Shaping a helical minibinder for a ThiF family protein

Our starting design is a 69-residue minibinder that lays two helices against a PRTRC system ThiF family protein from Gammaproteobacteria.

Target sequence: MKWKTPIEYLSQEVDVVLIGCGGTGSFVMGELSMLHDLLARLGHPGISVTAYDGSPVREANLGRQRFHAADLGLPKAQALVDAERCYNGFAWEAKADYDVGQGHFNRRRPTVYITAVDKPSFRAQFGSKFATLSKGNGLWIDAGNDNKTGQVVLGGAGLPTAYDLFAGQYEVMVDDLSKSCSSAEAVAKQDFGVNSTAARIVGQLMWNMFRHGGLDSHGAFFDVHRLSVDPIPIDEKVWSSFGYSPKTQ

Starting design: DDDDDDDRQEIRAMRKQLMAYMRQLTKLLKKIDDSDDDDNDELREEYEKYKRKYKKLLKKFRALAKKNN

The two are predicted to dock like this:
Amino acid sequence: MKWKTPIEYLSQEVDVVLIGCGGTGSFVMGELSMLHDLLARLGHPGISVTAYDGSPVREANLGRQRFHAADLGLPKAQALVDAERCYNGFAWEAKADYDVGQGHFNRRRPTVYITAVDKPSFRAQFGSKFATLSKGNGLWIDAGNDNKTGQVVLGGAGLPTAYDLFAGQYEVMVDDLSKSCSSAEAVAKQDFGVNSTAARIVGQLMWNMFRHGGLDSHGAFFDVHRLSVDPIPIDEKVWSSFGYSPKTQ
Amino acid sequence: DDDDDDDRQEIRAMRKQLMAYMRQLTKLLKKIDDSDDDDNDELREEYEKYKRKYKKLLKKFRALAKKNN
């Protein structure tokens, strides 16, 4: 393995902070549910999820995000956590909005942060503070997508983050402040399966690091229309081609 | 506000193109690594072509970051 999973992630219960429970995030919760069960079967203490998203489940979300009619009106994170408690007995937590400025990175247990939000300003803020506030030992998986394509990057603990590799991109992108679109507009703007494909890659990266004790690739680009997934190898030549130079001192 | 919407669309289009170049660079590096040295001159030429396009676009993109901050 080009990168070895830090030993504390293999021997202790791992905190998972899921930020965003909408399109991609609702499917990530499904991956985390299955992962927790599989880790228990391997003798690992498992994961403890805290999910952040206070926005309500709306009728437009049904059938395209991982919600159903009984969830209407509930905060999205709460709806997902309630389902996991009801069906699987998991004692996971839901909270409203995640506030990067309040320093929630200072955890005692090994922590994986998963960002599944579509606000570039949040990603810029989170990414710029992650290495300092995580004290160099947290992991961060960022999942971003567009119409037909997306990317997932796991960073931290010696791996460049999405913020490092896509430097400048989040800081120039402006949040979309327009009114929310209808169900018909959402379907016209994004292909089916983009969100669940991003989530599947998040789940696979976590499985690989836990089950195999390391990674050879720490991310992927994907295109659901062309049915392709292209790994981002743990390779300084690849990182250098993006313009990233590892810090030496 | 119409100028702001046009700027947002241009920035999003530039970012999509940056991501496409990054994906292509990754694929080309893999093909070069998998090939014989004598058989990869066209791949290396194509890699350098995309790398130049990517660097040029990234420089333009970063210049916009300074103006928007």

The first helix makes most of the contacts, running from the target's Met173 across an aromatic patch of Phe166, Phe221 and Phe242, and forming salt bridges with Asp146, Asp230 and Lys237. The second helix lies alongside, reaching from target Ser241 to Val172. Residues numbered above 100 always belong to the target, and every change is made in the binder. The structures and the shifts in binding all come from computation, with nothing measured at the bench. Each trial is compared with the parent sequence, meaning the best design so far.

1. What happens with Arg8→Lys/Arg12→His/Met19→Thr/Lys27→His, all in the first helix? The arginines only graze target Asp175 and Asp176, Met19 rests against Gln151 and Phe166, and Lys27 forms a salt bridge with Asp230. Computed binding goes down, so the parent sequence stays. Thr19 touches Phe221 instead, and the other new residues find no lasting partner. Losing methionine's reach or the salt bridge could be responsible, but this trial cannot separate them.

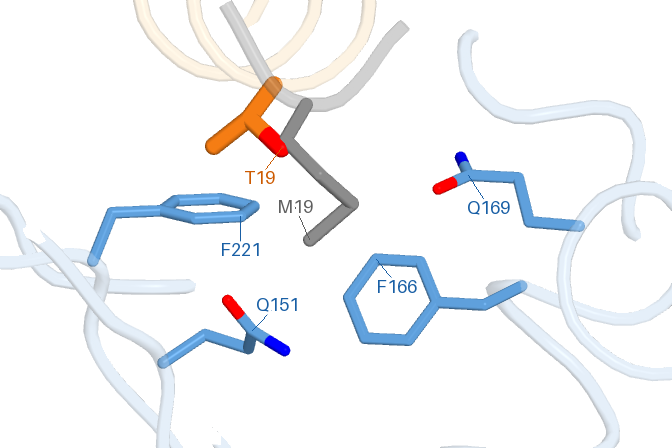
Met19→Thr, with the old side chain gray, the new one orange, and target Gln151, Phe166, Gln169 and Phe221 blue. Dashes in these pictures mark polar contacts in a single prediction; only those that persist from model to model count as bonds in the text.

2. What about Arg15→Met alone, where the first-helix arginine leans on target Met173? The predicted effect is negative, and the change is dropped. Met15 keeps that contact and adds Gln169, so the contacts do not explain the decline. Perhaps this site prefers a side chain with a polar tip.

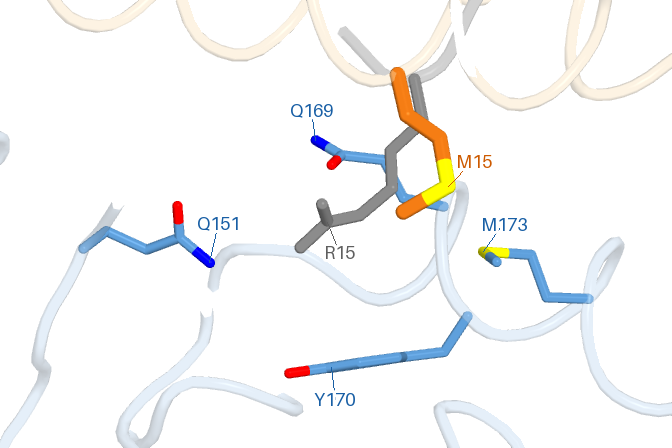
Arg15→Met near target Gln169, Tyr170 and Met173.

3. How does Met19→Val/Arg62→Gln fare, given that Met19 meets target Gln151 and Phe166 while Arg62, on the second helix, has no regular partner? Computed binding holds about level, and the parent sequence is retained. Val19 shifts to Phe221, and Gln62 hydrogen bonds to the backbone of Ala167. Either both changes matter little, or a gain offsets a loss.

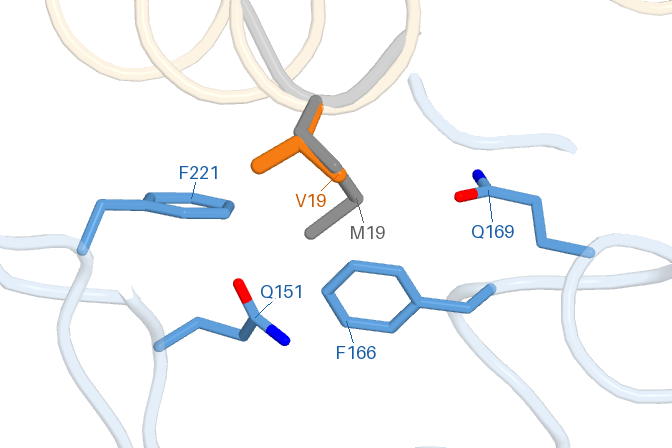
Met19→Val among target Gln151, Phe166 and Phe221.

4. On the second helix, Tyr47 touches target Ser241 and Ala65 touches Val172, so what would you expect from Tyr47→Phe/Ala65→Glu? Computed binding goes down, and neither change is kept. Both contacts survive, but Glu65 now lies close to target Glu171. Repulsion between the two acids is the likely cost, although the missing tyrosine hydroxyl may contribute.

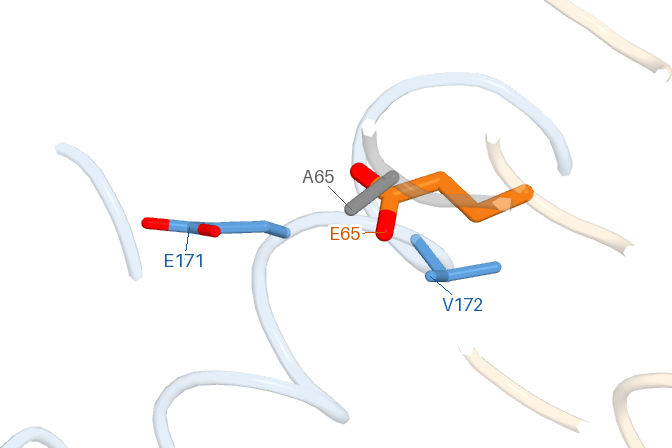
Ala65→Glu beside target Glu171 and Val172.

5. What does Arg23→His/Leu25→Met do in the first helix? Arg23 lies against target Phe221, hydrogen bonds to Ser228 and pairs its charge with Asp230, while Leu25 touches Ser241. The predicted effect is positive, and this becomes the parent sequence. His23 stays on Phe221 and hydrogen bonds to Asp230, and Met25 keeps Ser241. Elsewhere, binder Arg15 moves from Met173 to Pro120, Leu58 meets Gly168, and Arg62 gains a salt bridge with Glu171 as Lys27 loses its own with Asp230. A compact polar ring may suit a site that is both aromatic and acidic, but the credit belongs to the pair.

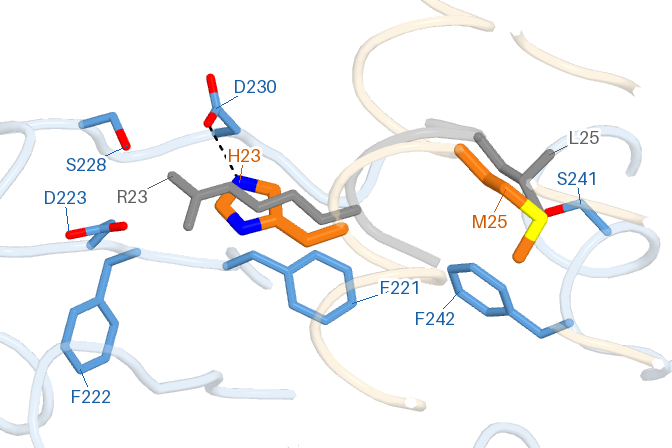
Arg23→His/Leu25→Met with target Phe221, Ser228, Asp230 and Ser241.

6. Farther along that helix, Lys30 has no lasting contact with the target; what comes of Lys30→Asn? Computed binding goes up, and Asn30 joins the parent sequence. It hydrogen bonds to the backbone of target Pro231 and sits against Pro233. Binder Met25 also gains Phe242, Thr26 gains Phe221, and Lys16 forms its salt bridge with Asp146. The short amide probably fits the exposed backbone carbonyl better than a long, flexible lysine, helping to seat the whole helix.

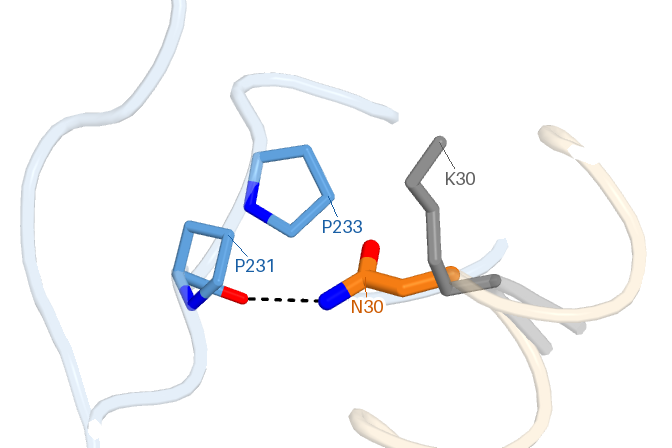
Lys30→Asn next to target Pro231 and Pro233.

7. Where does Met22→Trp/Met25→Asn take us? Met22 reaches into the target's aromatic patch, and Met25 lies against Ser241 and Phe242. The predicted effect is strongly negative, so both changes are discarded. Trp22 keeps the patch and adds Gln169, but Asn25 has no stable contact and binder Leu18 loses Gln169. The bulky ring may crowd the interface, the polar amide may be a poor neighbor for Phe242, or both.

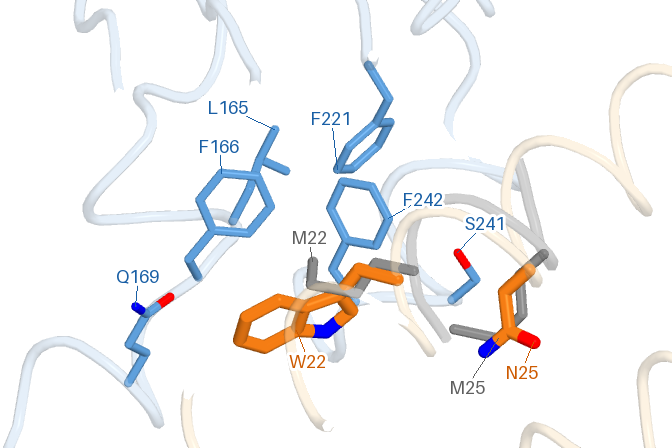
Met22→Trp/Met25→Asn with target Phe166, Gln169, Phe221, Ser241 and Phe242.

8. What would you guess for Leu18→Thr/Met19→Leu/His23→Phe/Tyr54→Phe? Leu18 touches target Gln169, Met19 touches Gln151 and Phe166, and His23 meets Phe221 and Phe222 while hydrogen bonding to Asp230. Second-helix Tyr54 rests on Phe242 and bonds to its backbone. Computed binding goes down, leaving the parent sequence in place. Thr18 loses contact, Leu19 keeps only Phe166, and both hydrogen bonds vanish. Phe23 spreads onto Thr149 and Asp223 and binder Lys27 regains its salt bridge, but these gains apparently cannot cover the combined losses.

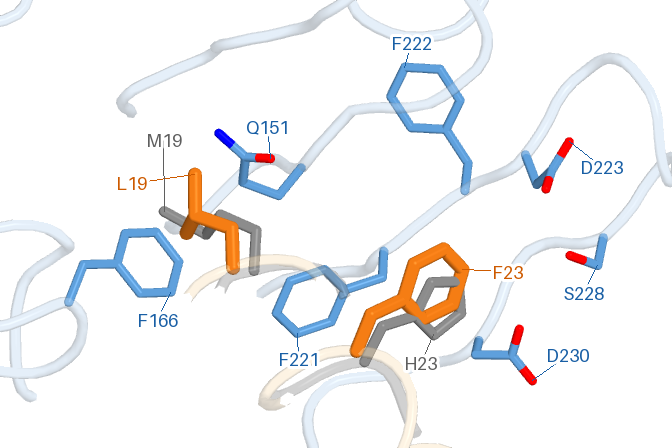
His23→Phe/Met19→Leu among target Gln151, Phe166, Phe221, Phe222 and Asp230.

9. How about Arg8→Phe/Leu29→Pro/Asp33→Ser/Phe61→Leu? In the first helix, Arg8 brushes target Leu177, Leu29 rests on Val238 and Asp33 is unengaged; in the second, Phe61 covers Gly168, Gln169 and Val172. Computed binding goes down sharply, and the variant is set aside. It cannot be placed reliably on the target, so there are no new contacts to read. Proline is the chief suspect, since it lacks the backbone NH that a helix needs, but it is not tested alone.

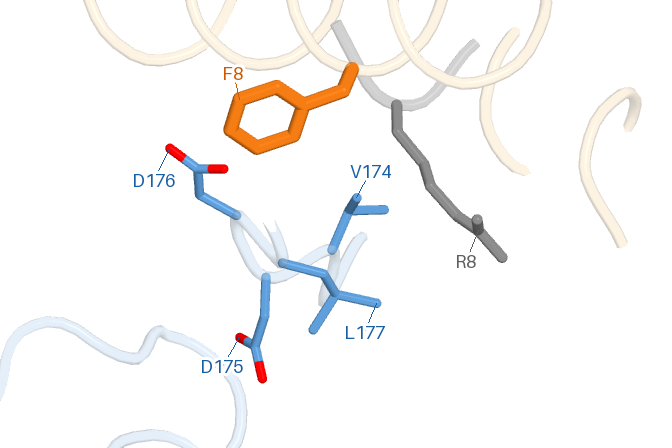
Arg8→Phe with target Val174, Asp175, Asp176 and Leu177.

10. What does Lys27→His do by itself, with the lysine now simply lying against target Asp230? The predicted effect is about neutral, and Lys27 stays. His27 keeps the contact and adds a hydrogen bond to Asp230. Such a bond may only replace those that both groups would otherwise make with water.

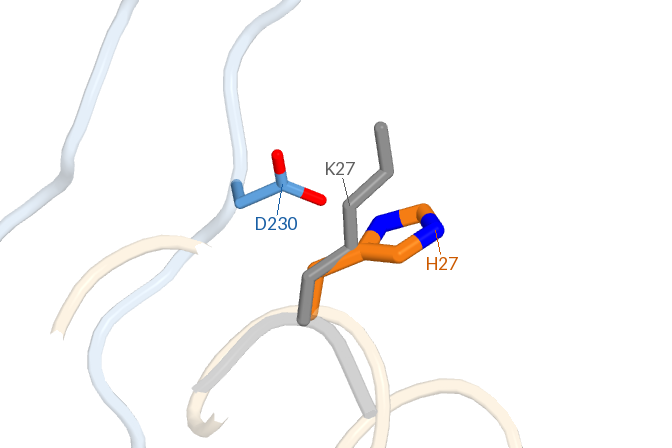
Lys27→His beside target Asp230.

11. And Arg15→Gln, where the arginine now touches target Pro120 and hydrogen bonds to the backbone of Gln169? Computed binding scarcely moves, so the parent sequence stands. Gln15 merely skims Gln169, Val172, Met173 and Val174. The positive charge therefore seems dispensable, and the contrast with methionine, though on an earlier parent, fits a preference for polarity.

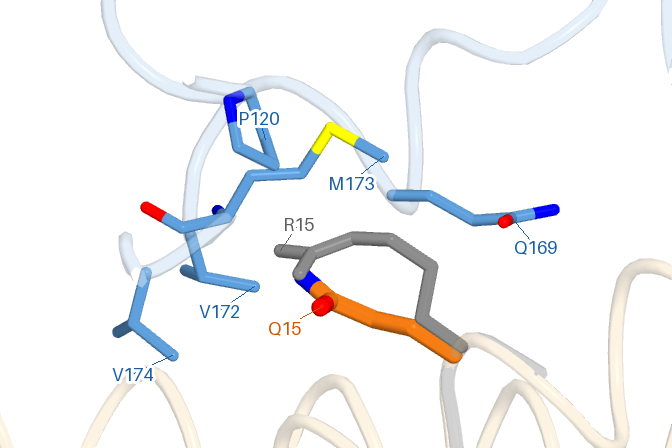
Arg15→Gln with target Pro120, Gln169, Met173 and Val174.

12. What follows from Arg8→His/Phe61→Tyr/Arg62→Lys/Asn69→Val? Phe61 sits on target Gly168, Gln169 and Val172, while the others make glancing contacts: Arg8 with Leu177, Arg62 with Gly168 and Glu171, and the terminal Asn69 with Glu171. Computed binding is essentially unchanged, and nothing is carried forward. Tyr61 keeps only Gln169, bonding to its backbone, while Lys62 takes Gly168, Val69 takes Val172 and His8 grazes Val174. Much the same surface seems to be shared out differently.

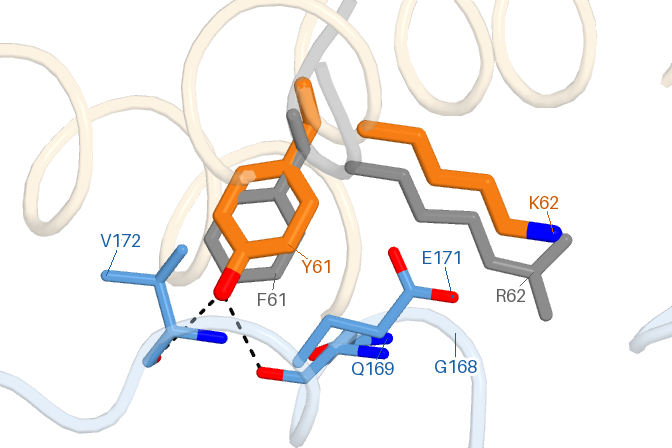
Phe61→Tyr/Arg62→Lys near target Gly168, Gln169, Glu171 and Val172.

13. First-helix Thr26 nestles against target Phe221 and Ile232, so what is the effect of Thr26→Val, which swaps a hydroxyl for a methyl? The predicted effect is roughly neutral, and threonine remains. Val26 meets Phe221 and Phe242, but binder Met25 loses Ser241 and Tyr54 loses its hydrogen bond to Phe242. Any hydrophobic gain may be canceled by those losses.

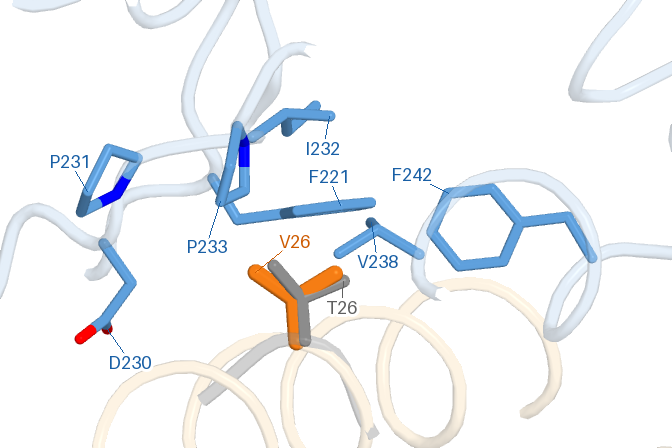
Thr26→Val among target Phe221, Ile232 and Phe242.

14. What do you make of Arg12→Tyr/Arg15→Gln/Met22→Ala/Lys55→Asp? Arg12 just reaches target Leu177 and Ser178, Arg15 engages Pro120 and Gln169, Met22 occupies the aromatic patch, and second-helix Lys55 has no partner. Computed binding goes up, and all four enter the parent sequence. Tyr12 lies along the target loop at Val174, Asp175 and Asp176, and Gln15 meets Gln169 and Met173 while hydrogen bonding to the Val174 backbone. Ala22 retains Phe221 and Phe242, and Asp55 stays unengaged. Binder Lys51 and Arg62 gain bonds to the backbones of Ser241 and Gly168, respectively, though Met25 leaves Ser241. Since Gln15 alone was neutral, the gain presumably needs its companions, perhaps with tyrosine gripping the loop and alanine letting the helices settle closer.

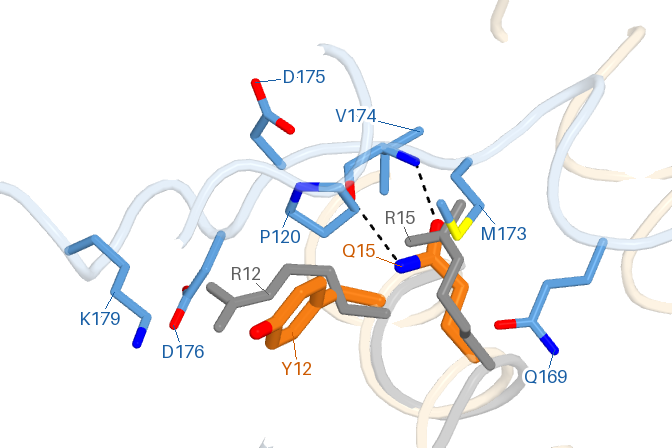
Arg15→Gln/Arg12→Tyr with target Gln169, Met173, Val174, Asp175 and Asp176.

15. How does the design respond to Lys27→Asn/Leu29→Pro/Asn30→Tyr/Arg62→Asp? Lys27 touches target Asp230, Leu29 touches Val238, Asn30 bonds to Pro231, and Arg62 engages Gly168 and Glu171. The predicted effect is large and negative, and the parent sequence is kept. No dependable binding arrangement emerges. Proline again may break the helix, but removing the Asn30 amide and placing an acid near Glu171 are plausible causes too.

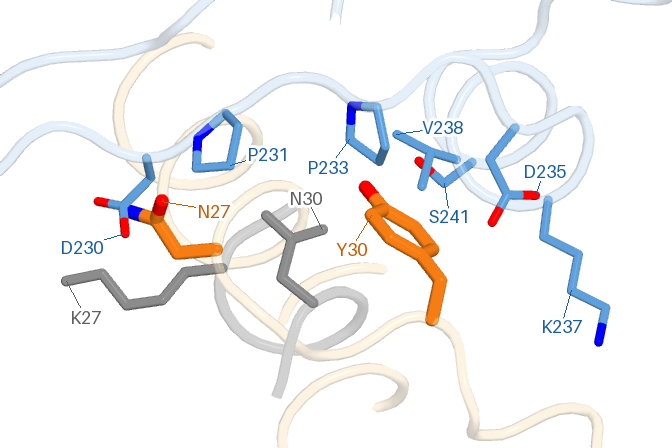
Asn30→Tyr/Lys27→Asn, with the variant laid onto the earlier design's pose, near target Asp230, Pro231 and Pro233.

16. What about Asp5→Ile/Thr26→Val, where Asp5, early in the first helix, brushes target Leu177 and Thr26 still meets Phe221 and Ile232? Computed binding goes down steeply, and neither change is adopted. The binder sits differently, with Val26 against Lys237 and Val238 and Ile5 lacking a stable contact. Valine was tolerated earlier, so the cause may be Ile5, or valine in a parent that now carries Ala22; the contacts do not settle which.

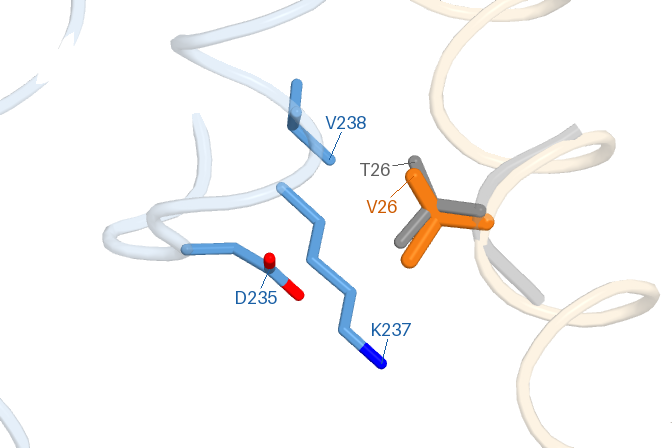
Thr26→Val, with the old binder laid onto the new pose, near target Asp235, Lys237 and Val238.

The best design is the one from trial 14, with computed binding far above that of the start and a confidently predicted interface. It carries Arg12→Tyr/Arg15→Gln/Met22→Ala/Arg23→His/Leu25→Met/Lys30→Asn/Lys55→Asp.

Final design: DDDDDDDRQEIYAMQKQLMAYAHQMTKLLNKIDDSDDDDNDELREEYEKYKRKYDKLLKKFRALAKKNN

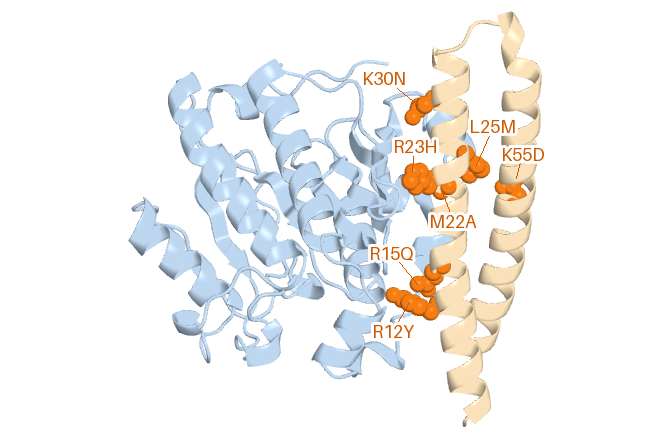
The final complex, with the target pale blue, the binder pale orange and the side chains that differ from the start as orange spheres.

So what does this target want? The predictions favor a first helix that covers the aromatic patch with small or flexible side chains, here Met19, Ala22, Met25 and Thr26, flanked by nonpolar Leu18 and Leu29. Around that core they favor well-placed polar groups: Gln15 and the aromatic Tyr12 at the target's Val174 loop, Lys16 at Asp146, His23 at Asp230, and Asn30 at Pro231. Only Asn30 shows a predicted benefit as a lone change. On the second helix, the favored design keeps nonpolar Phe61 and Ala65 against target Val172, while Lys51, Tyr54 and Arg62 hydrogen bond to the target's backbone.

The predictions disfavor methionine at binder position 15. Less certainly, because the changes came in groups, they also argue against proline at 29, acids facing target Glu171, a bulky ring at 22 with a short polar residue at 25, and stripping the hydrogen-bonding groups from 23 and 54.